# Reshaping a nanobody against a bacterial GIY-YIG domain protein

The surface this nanobody covers on its target, a bacterial GIY-YIG domain-containing protein, combines a helix bearing charged and hydrophobic side chains with a neighboring strand and nearby loops. The nanobody's CDR1, CDR2 and part of its framework meet the helix, while CDR3 lies along the strand.

Target sequence: MSDWFCYLLRCADDTLYCGITNDLEKRLVAHNAGEGAKYTRGRTPVMLLYRENCVDKSAALKREIQIKRLPRAQKWLLCGISPQAVG

Starting nanobody: QVQLVESGGGSVQAGGSLRLSCAASGVTGKLMYMGWFRQAPGKQREFVAAIIWRDGSPYYADSVKGRFTITRDNAKNTMYLQMDSLKPEDTAVYYCNAEALPSPTRADMYWGQGTQVTVSS

In silico complex, binder last:
């Protein structure tokens, strides 16, 4: 297995952020410290909802594009959460 | 079930020190990090510090760098926040949090009840 992950975060405003990383623990703390991404900087705390291991960085980047294109409801379903349960 | 219990809050004068503790119990998956957020009245909860559980790497908000030190005792599943050179703007409820990995694809985030820190001028 590679170290690369594609992941989804729940932001404090209940929006979802998709990213990739080769170190989830440090990336999560970076997001919460306001050093992760511009999008998440004003939306902390963030919570990891979903991660998947990818075969390499290229696969993680392709997967990120796929997930970002999903409607909000389908992003929640990927996390194992019914869109109706989120509201 | 994971429980986080904070202690060590209180009142001090500006320039003083406090040490917060957070003990984690019931952790059954991989503990990824522990950290501190704080919330002053009428403000959003903001990041203070965090520590990566596997290697002890610390992270700090700019507003507390050089004044606060986060450490861990891995054997006791306990995190500490040493707060020195305290200022009135540090007044807030401080919340311990943790994120753990109970399954291959999903994490859970846990919060303590909060401990009040009050810094008077």
């Amino acid at each position: 297995m590679s170290d690369w992950f594609c992941y989804l975060l729940r932001c404090a405003d209940d929006t979802l952020y998709c990213g990739i990383t080769n170190d989830l623990e440090k990336r999560l703390v970076a997001h919460n410290a306001g050093e992760g991404a511009k999008y998440t900087r004003g939306r902390t705390p963030v919570m990891l909802l979903y991660r998947e291991n990818c075969v390499d960085k290229s696969a993680a980047l392709k997967r990120e594009i796929q997930i970002k294109r999903l409607p909000r409801a389908q992003k929640w379903l990927l996390c194992g959460i019914s869109p109706q349960a989120v509201g | 079930q994971v429980q986080l219990v904070e202690s060590g809050g209180g009142s001090v004068q500006a320039g003083g020190s406090l040490r917060l503790s957070c003990a984690a119990s019931g952790v059954t998956g991989k503990l990824m990090y522990m950290g501190w957020f704080r919330q002053a009245p009428g403000k959003q909860r903001e990041f203070v510090a965090a520590i990566i559980w596997r290697d002890g790497s610390p992270y700090y908000a700019d507003s507390v760098k050089g004044r606060f030190t986060i450490t861990r005792d891995n054997a006791k599943n306990t995190m500490y926040l040493q707060m020195d050179s305290l200022k009135p703007e540090d007044t807030a409820v401080y919340y311990c949090n943790a994120e753990a990995l109970p399954s291959p694809t999903r994490a859970d985030m846990y919060w303590g009840q909060g401990t009040q820190v009050t810094v008077s001028s």

All structures and outcomes here are computed, and none has been checked by experiment. Residues are numbered sequentially along each chain, without an antibody numbering scheme. Each round makes substitutions in the template, the best nanobody so far, and is compared with it.

## Round 1: T105Q

T105, in CDR3, packs against target Y50 and shares a backbone hydrogen bond with target R51. Modeling suggests that, with T105Q, the binder roughly retains its affinity.

Glutamine only grazes target L49, Y50 and R51, so the threonine's contacts appear dispensable here. The template is unchanged.

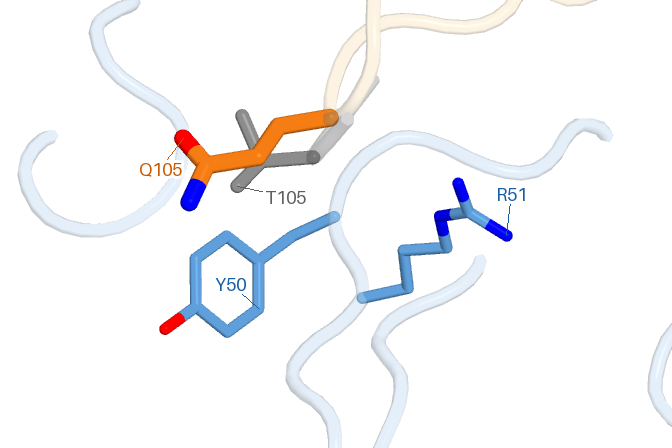
T105Q beside target Y50 and R51, with the old side chain gray, the new one orange and target residues blue. Here and below, any dashes link polar atoms that lie close in one sampled model; the text follows the consensus of the predictions, so the two can differ.

## Round 2: D55L/Y59F

In CDR2, D55 forms a salt bridge with target K26, and Y59 rests on target V29. Judged against the template, D55L/Y59F confers greatly diminished predicted binding.

The model cannot place this variant reliably. The pair removes a charge and a hydroxyl, but their effects cannot be separated, and neither substitution is kept.

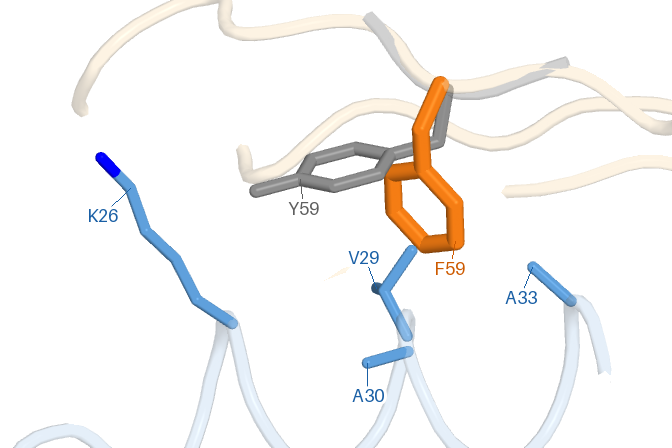
Y59F laid onto the template's pose, near target K26, V29, A30 and A33.

## Round 3: I52M/L101Y

I52 of CDR2 lies against target E25, K26 and V29, while L101 of CDR3 touches target R51. The modeled effect of I52M/L101Y is a probable impairment.

Methionine keeps the same partners, and tyrosine adds target E25 and L48. Elsewhere, some contacts form, but binder F37, A50 and R54 lose contacts with the helix. The longer side chains may nudge the binder out of its seat, and the template stays.

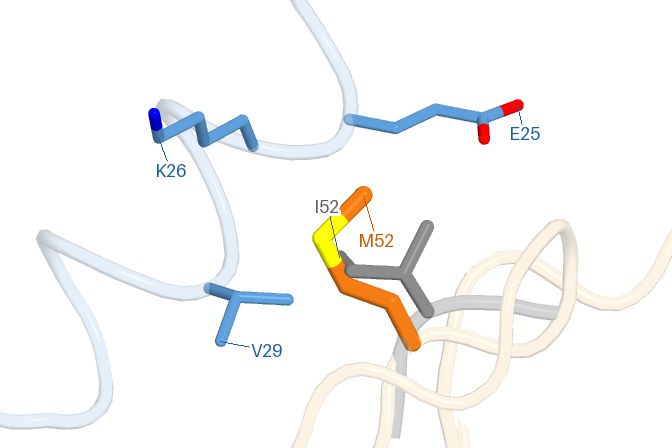
I52M against target E25, K26 and V29.

## Round 4: R106W/A107V

In CDR3, R106 brushes target L49, C79 and I81, and A107 packs on target L48. R106W/A107V is evaluated for its predicted effect on binding, and the call is unfavorable.

Tryptophan settles on target C79 and I81 and valine still meets L48, but binder P104 loses its backbone hydrogen bond to target R51. Added bulk may shift the loop along the strand. The pair is dropped.

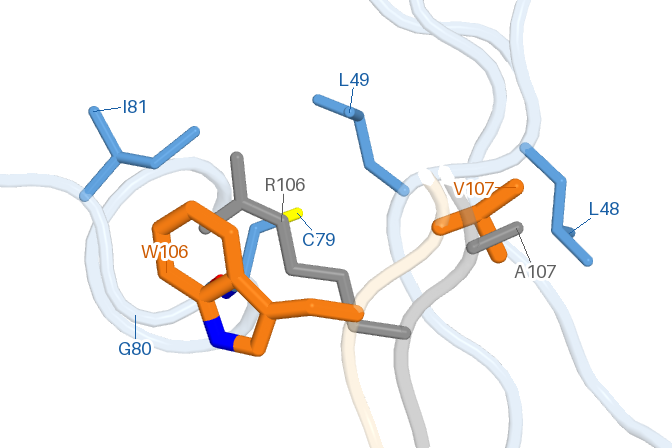
R106W/A107V among target L48, L49, C79, G80 and I81.

## Round 5: Y33D/A50G

Y33 of CDR1 covers target L28 and V29 and hydrogen-bonds to target N32, while A50 of CDR2 also touches V29. The Y33D/A50G variant's predicted grip is far looser than before.

No trustworthy complex emerges. Stripping nonpolar cover from the helix and putting a carboxylate beside its hydrophobic residues is a plausible cause. The template stands.

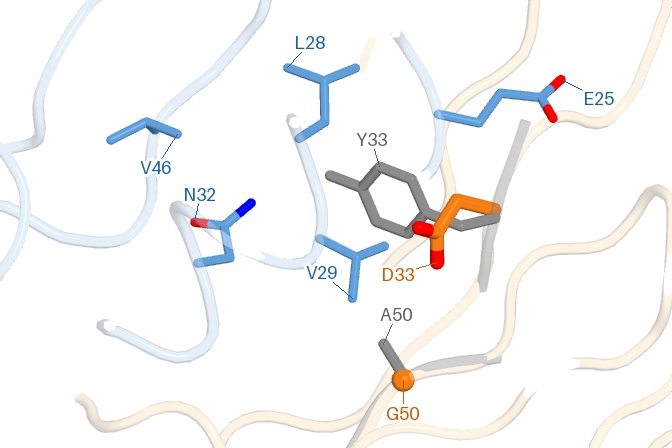
Y33D/A50G overlaid on the template's pose, with target E25, L28, V29, N32 and V46.

## Round 6: I52D/L101E

Binder I52 and L101 provide nonpolar packing on the target's helix and its R51, respectively. Against the template, I52D/L101E is predicted to be much weaker.

The binding orientation becomes uncertain. Although the acids might seem to complement target K26 and R51, aspartate would also sit beside E25 and V29, where repulsion and desolvation could be costly. Both substitutions are discarded.

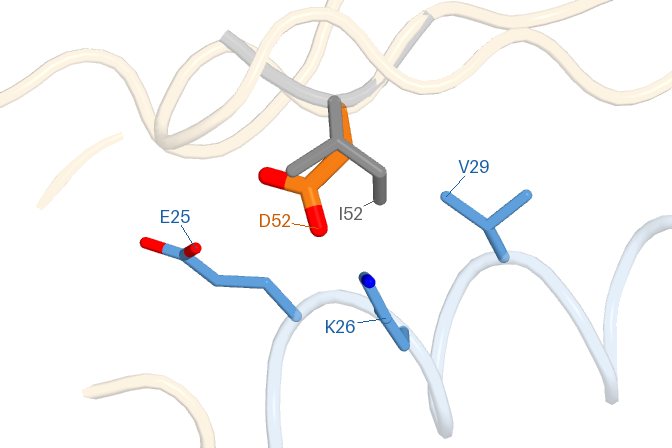
I52D superposed on the template's pose, beside target E25, K26 and V29.

## Round 7: E99Q/R106Y

In CDR3, E99 hydrogen-bonds to the backbone of target L48, and R106 skims target L49, C79 and I81. Modeling suggests that, with E99Q/R106Y, the binder gains affinity.

Glutamine bonds to the backbone of target V46 and L48 and packs on L28 and M47. Its neutral amide can both donate and accept hydrogen bonds, which likely suits an exposed strand edge. Tyrosine lies on target Y50, C79 and G80 and bonds to the L78 backbone, while binder A107 gains a backbone bond with target L49. Either substitution could be responsible, and together they become the template.

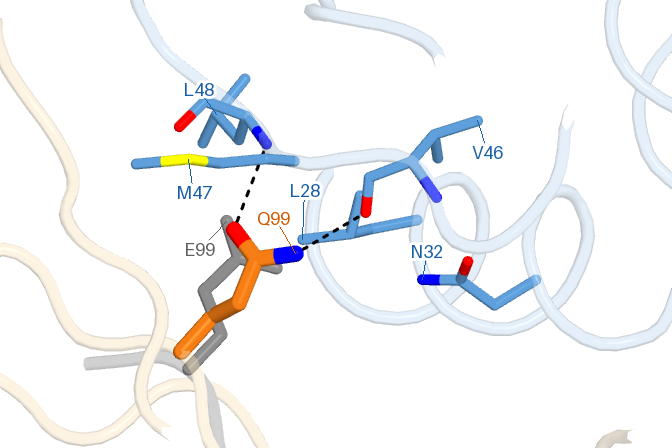
E99Q alongside target L28, N32, V46, M47 and L48.

## Round 8: D55L/Y106Q

D55 of CDR2 now only grazes target K26, while Y106 of CDR3 engages target Y50 and L78 through G80. Relative to the template, D55L/Y106Q confers diminished binding in the model.

Leucine finds no stable partner, and binder R54 loses its salt bridge to target D23. Glutamine keeps target L78 and C79 but gives up Y50 and G80. Losses at either site could explain the decline, and the template remains.

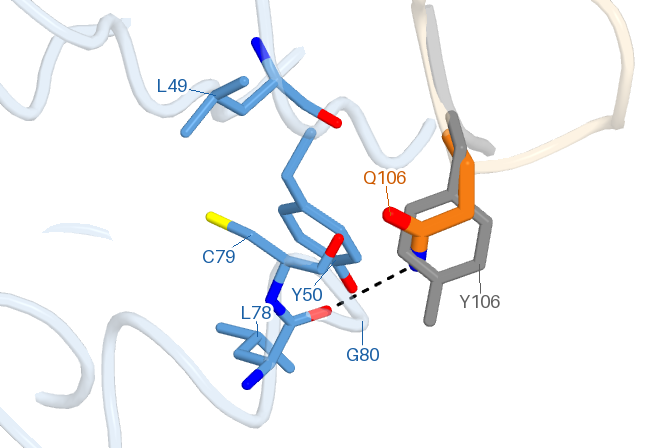
Y106Q near target L49, Y50, L78, C79 and G80.

## Round 9: T105W/A107I

T105 and A107 of CDR3 pair with the backbone of target R51 and L49 and pack on Y50 and L48. The computed effect of T105W/A107I is a probable impairment.

Isoleucine touches target L48 and L49, but tryptophan makes no lasting contact, and binder Y106 loses its packing. This stretch seems to accommodate large residues poorly, so neither is kept.

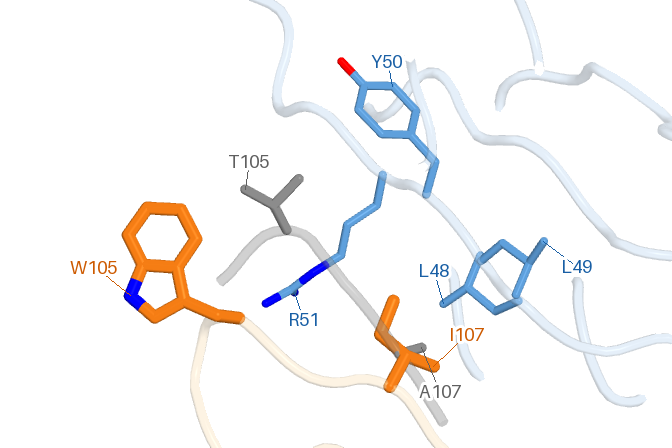
T105W/A107I along target L48, L49, Y50 and R51.

## Round 10: P104F/Y106I

The backbone of CDR3 residue P104 bonds to target R51, and Y106 lies on target Y50, C79 and G80. When P104F/Y106I is evaluated, the predicted effect on binding is about neutral.

Phenylalanine has no consistent contact, isoleucine moves to target L49 and I81, and binder T105 and A107 lose their backbone pairing. New contacts, including a salt bridge from binder D55 to target K26, may compensate. The template is retained.

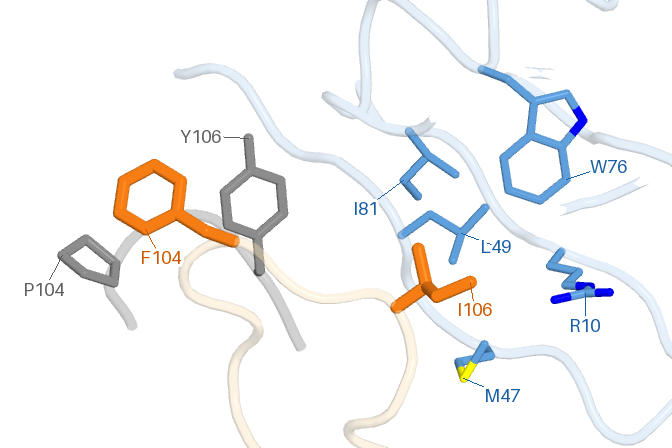
P104F/Y106I with the template laid onto the new pose, showing target R10, M47, L49, W76 and I81.

## Round 11: Q99V/P104E

In CDR3, Q99 bonds to the backbone of target V46 and L48, and P104 to target R51. The Q99V/P104E variant's modeled grip is much looser than before.

Glutamate keeps the backbone bond and adds a salt bridge to target R51, but valine touches only target L28. A new charge pair evidently does not guarantee a gain, and valine may fit the strand edge poorly. The pair is set aside.

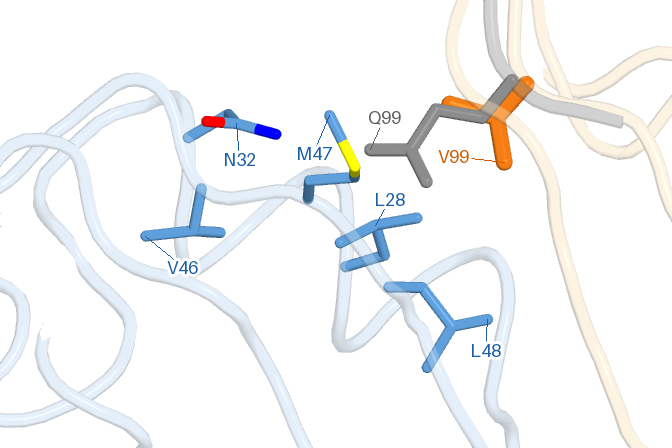
Q99V facing target L28, N32, V46, M47 and L48.

## Round 12: Y106K/M109I

Y106 reaches from target Y50 to the L78–G80 segment, and M109, also in CDR3, rests on target M47. Compared with the template, Y106K/M109I is expected to bind more weakly.

Isoleucine still meets target M47, but lysine keeps only C79, and binder K30 loses its salt bridge to target E25. A flexible, charged chain may replace the ring poorly, though isoleucine could share the blame. The template holds.

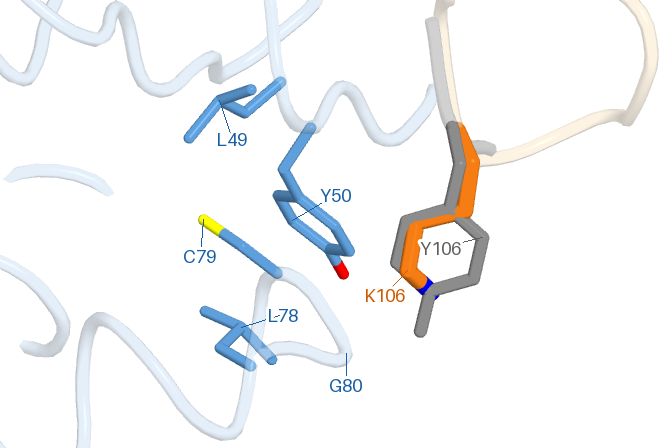
Y106K next to target L49, Y50, L78, C79 and G80.

## Round 13: I52S/D55R

In CDR2, I52 packs on target E25, K26 and V29, and D55 skims K26. Modeling suggests that, with I52S/D55R, the binder loses a great deal of affinity.

Serine merely brushes target E25. Arginine pairs with target D23, but binder K30 and R54 lose their salt bridges. Lost packing and crowded positive charges are both plausible causes, and neither substitution carries forward.

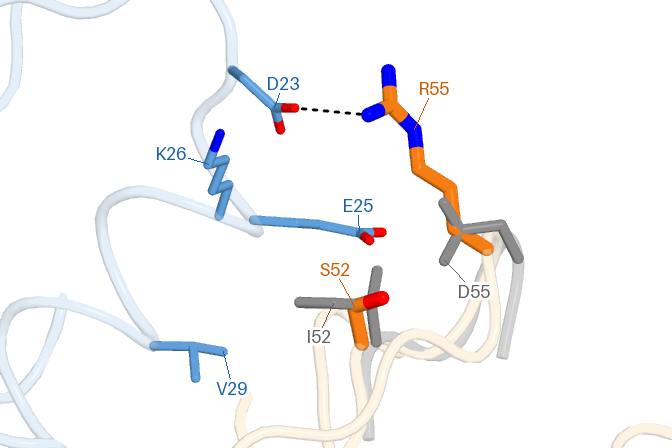
I52S/D55R opposite target D23, E25, K26 and V29.

## Round 14: Q99I

Q99 of CDR3 packs on target L28 and M47 and bonds to the V46 and L48 backbone. Judged against the template, Q99I confers sharply diminished predicted binding.

Isoleucine hardly reaches target L28, and binder K30 and I52 lose contacts on the helix. Like valine, it branches close to the backbone and has no polar side-chain group, and either feature could matter. Glutamine stays.

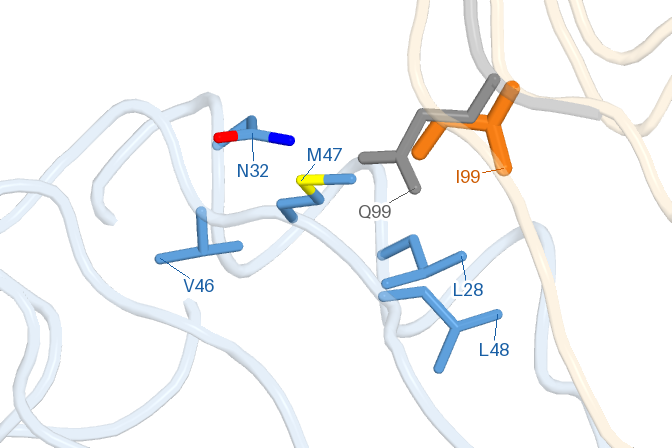
Q99I amid target L28, N32, V46, M47 and L48.

## Round 15: Y33R/R54T

Y33 of CDR1 engages target L28, V29 and N32, and R54 of CDR2 forms salt bridges with target D23 and E25. The computed effect of Y33R/R54T is a probable severe impairment.

The model settles on no dependable arrangement. The pair likely removes both aromatic packing and charge complementarity from the helix, and it is not adopted.

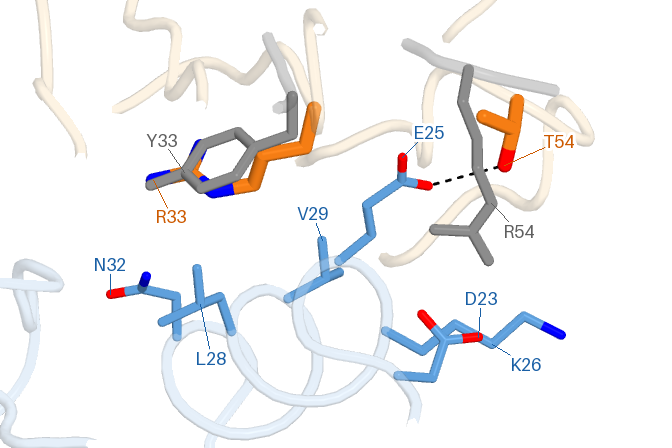
Y33R/R54T placed on the template's pose, with target D23, E25, K26, L28, V29 and N32.

## Round 16: L101W

L101 of CDR3 leans on target R51. L101W is evaluated for its predicted effect on binding, and the call is roughly neutral.

Tryptophan touches target L48 as well as R51, and binder D55 and M109 gain contacts, while binder M32, P104 and T105 lose some. These changes seem to cancel, and leucine remains.

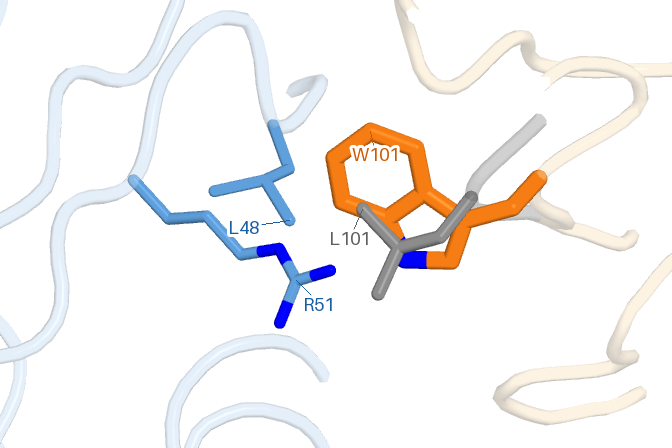
L101W beside target L48 and R51.

## Round 17: Q99A/M109A

In CDR3, Q99 bonds to the target's V46 and L48 backbone, and M109 packs on target M47. The Q99A/M109A variant's predicted grip is tighter than before.

A99 only grazes target L28, and A109 still meets M47. The contacts do not explain the gain. Since alanine also lacks glutamine's hydrogen bonds, the declines with valine and isoleucine may owe more to their shape. This variant becomes the template.

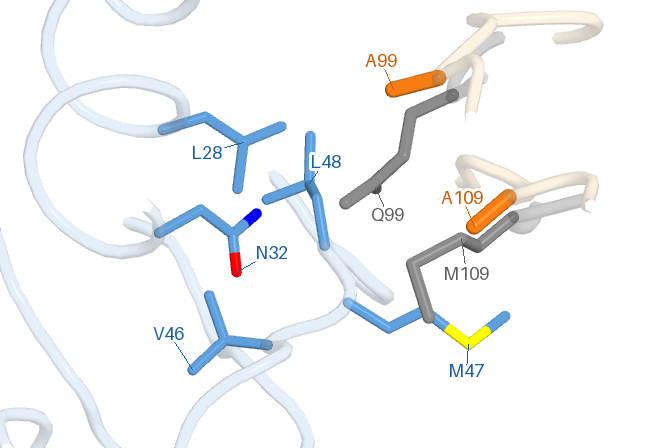
Q99A/M109A near target L28, N32, V46, M47 and L48.

## Round 18: A99Q

A99 of CDR3 makes only glancing contact with target L28. Against the template, A99Q is predicted to be stronger.

Glutamine packs on target L48 and bonds to its backbone, likely outweighing packing lost by binder I52 and Y106. The variant becomes the template. It differs from the round 7 design only by M109A, which therefore appears to account for the gain in round 17, perhaps by relieving crowding.

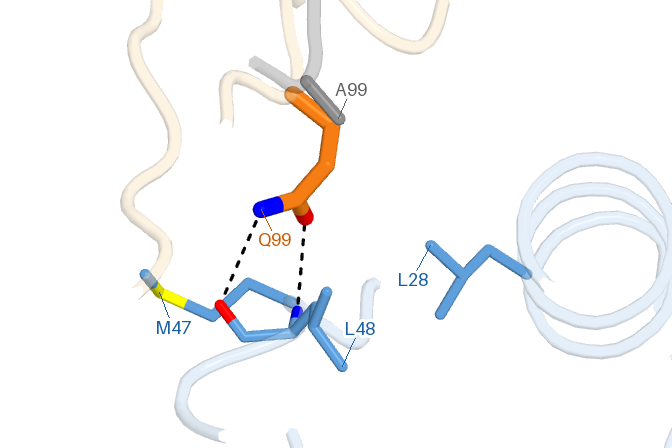
A99Q with target L28, M47 and L48.

## What this target wants from a binder

The best design carries E99Q/R106Y/M109A. It ranks far above the starting nanobody and has a confidently modeled interface.

Final nanobody: QVQLVESGGGSVQAGGSLRLSCAASGVTGKLMYMGWFRQAPGKQREFVAAIIWRDGSPYYADSVKGRFTITRDNAKNTMYLQMDSLKPEDTAVYYCNAQALPSPTYADAYWGQGTQVTVSS

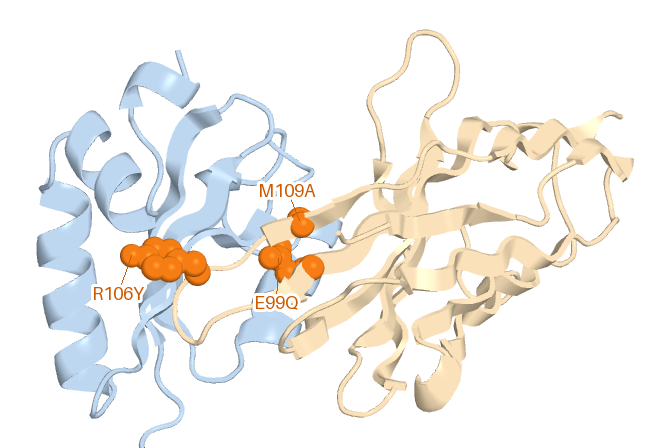
The final complex, with the target pale blue, the binder pale orange and side chains that differ from the start as orange spheres.

On the helix, the predictions favor keeping binder Y33 as an aromatic cover for target L28 and V29, with nonpolar support from binder M32, A50, I52 and Y59. Binder K30 and R54 supply positive charge for the target's acidic D23 and E25, and framework F37, F47 and W111 cover target N32, A33 and P45. Variants that put a charged residue at binder position 33, or a small polar or acidic one at 52, fare very poorly, though each carries another substitution.

Along the strand, the predictions favor glutamine at binder position 99 to engage the target backbone, and alanine at 109 against target M47. Tyrosine at 106 suits target Y50 and C79, although a variant with isoleucine there holds level. Position 101 tolerates a large hydrophobic residue. The predictions argue against branched residues such as valine and isoleucine at 99 and, less certainly, against extra bulk at 107, where the binder's backbone pairs with the strand.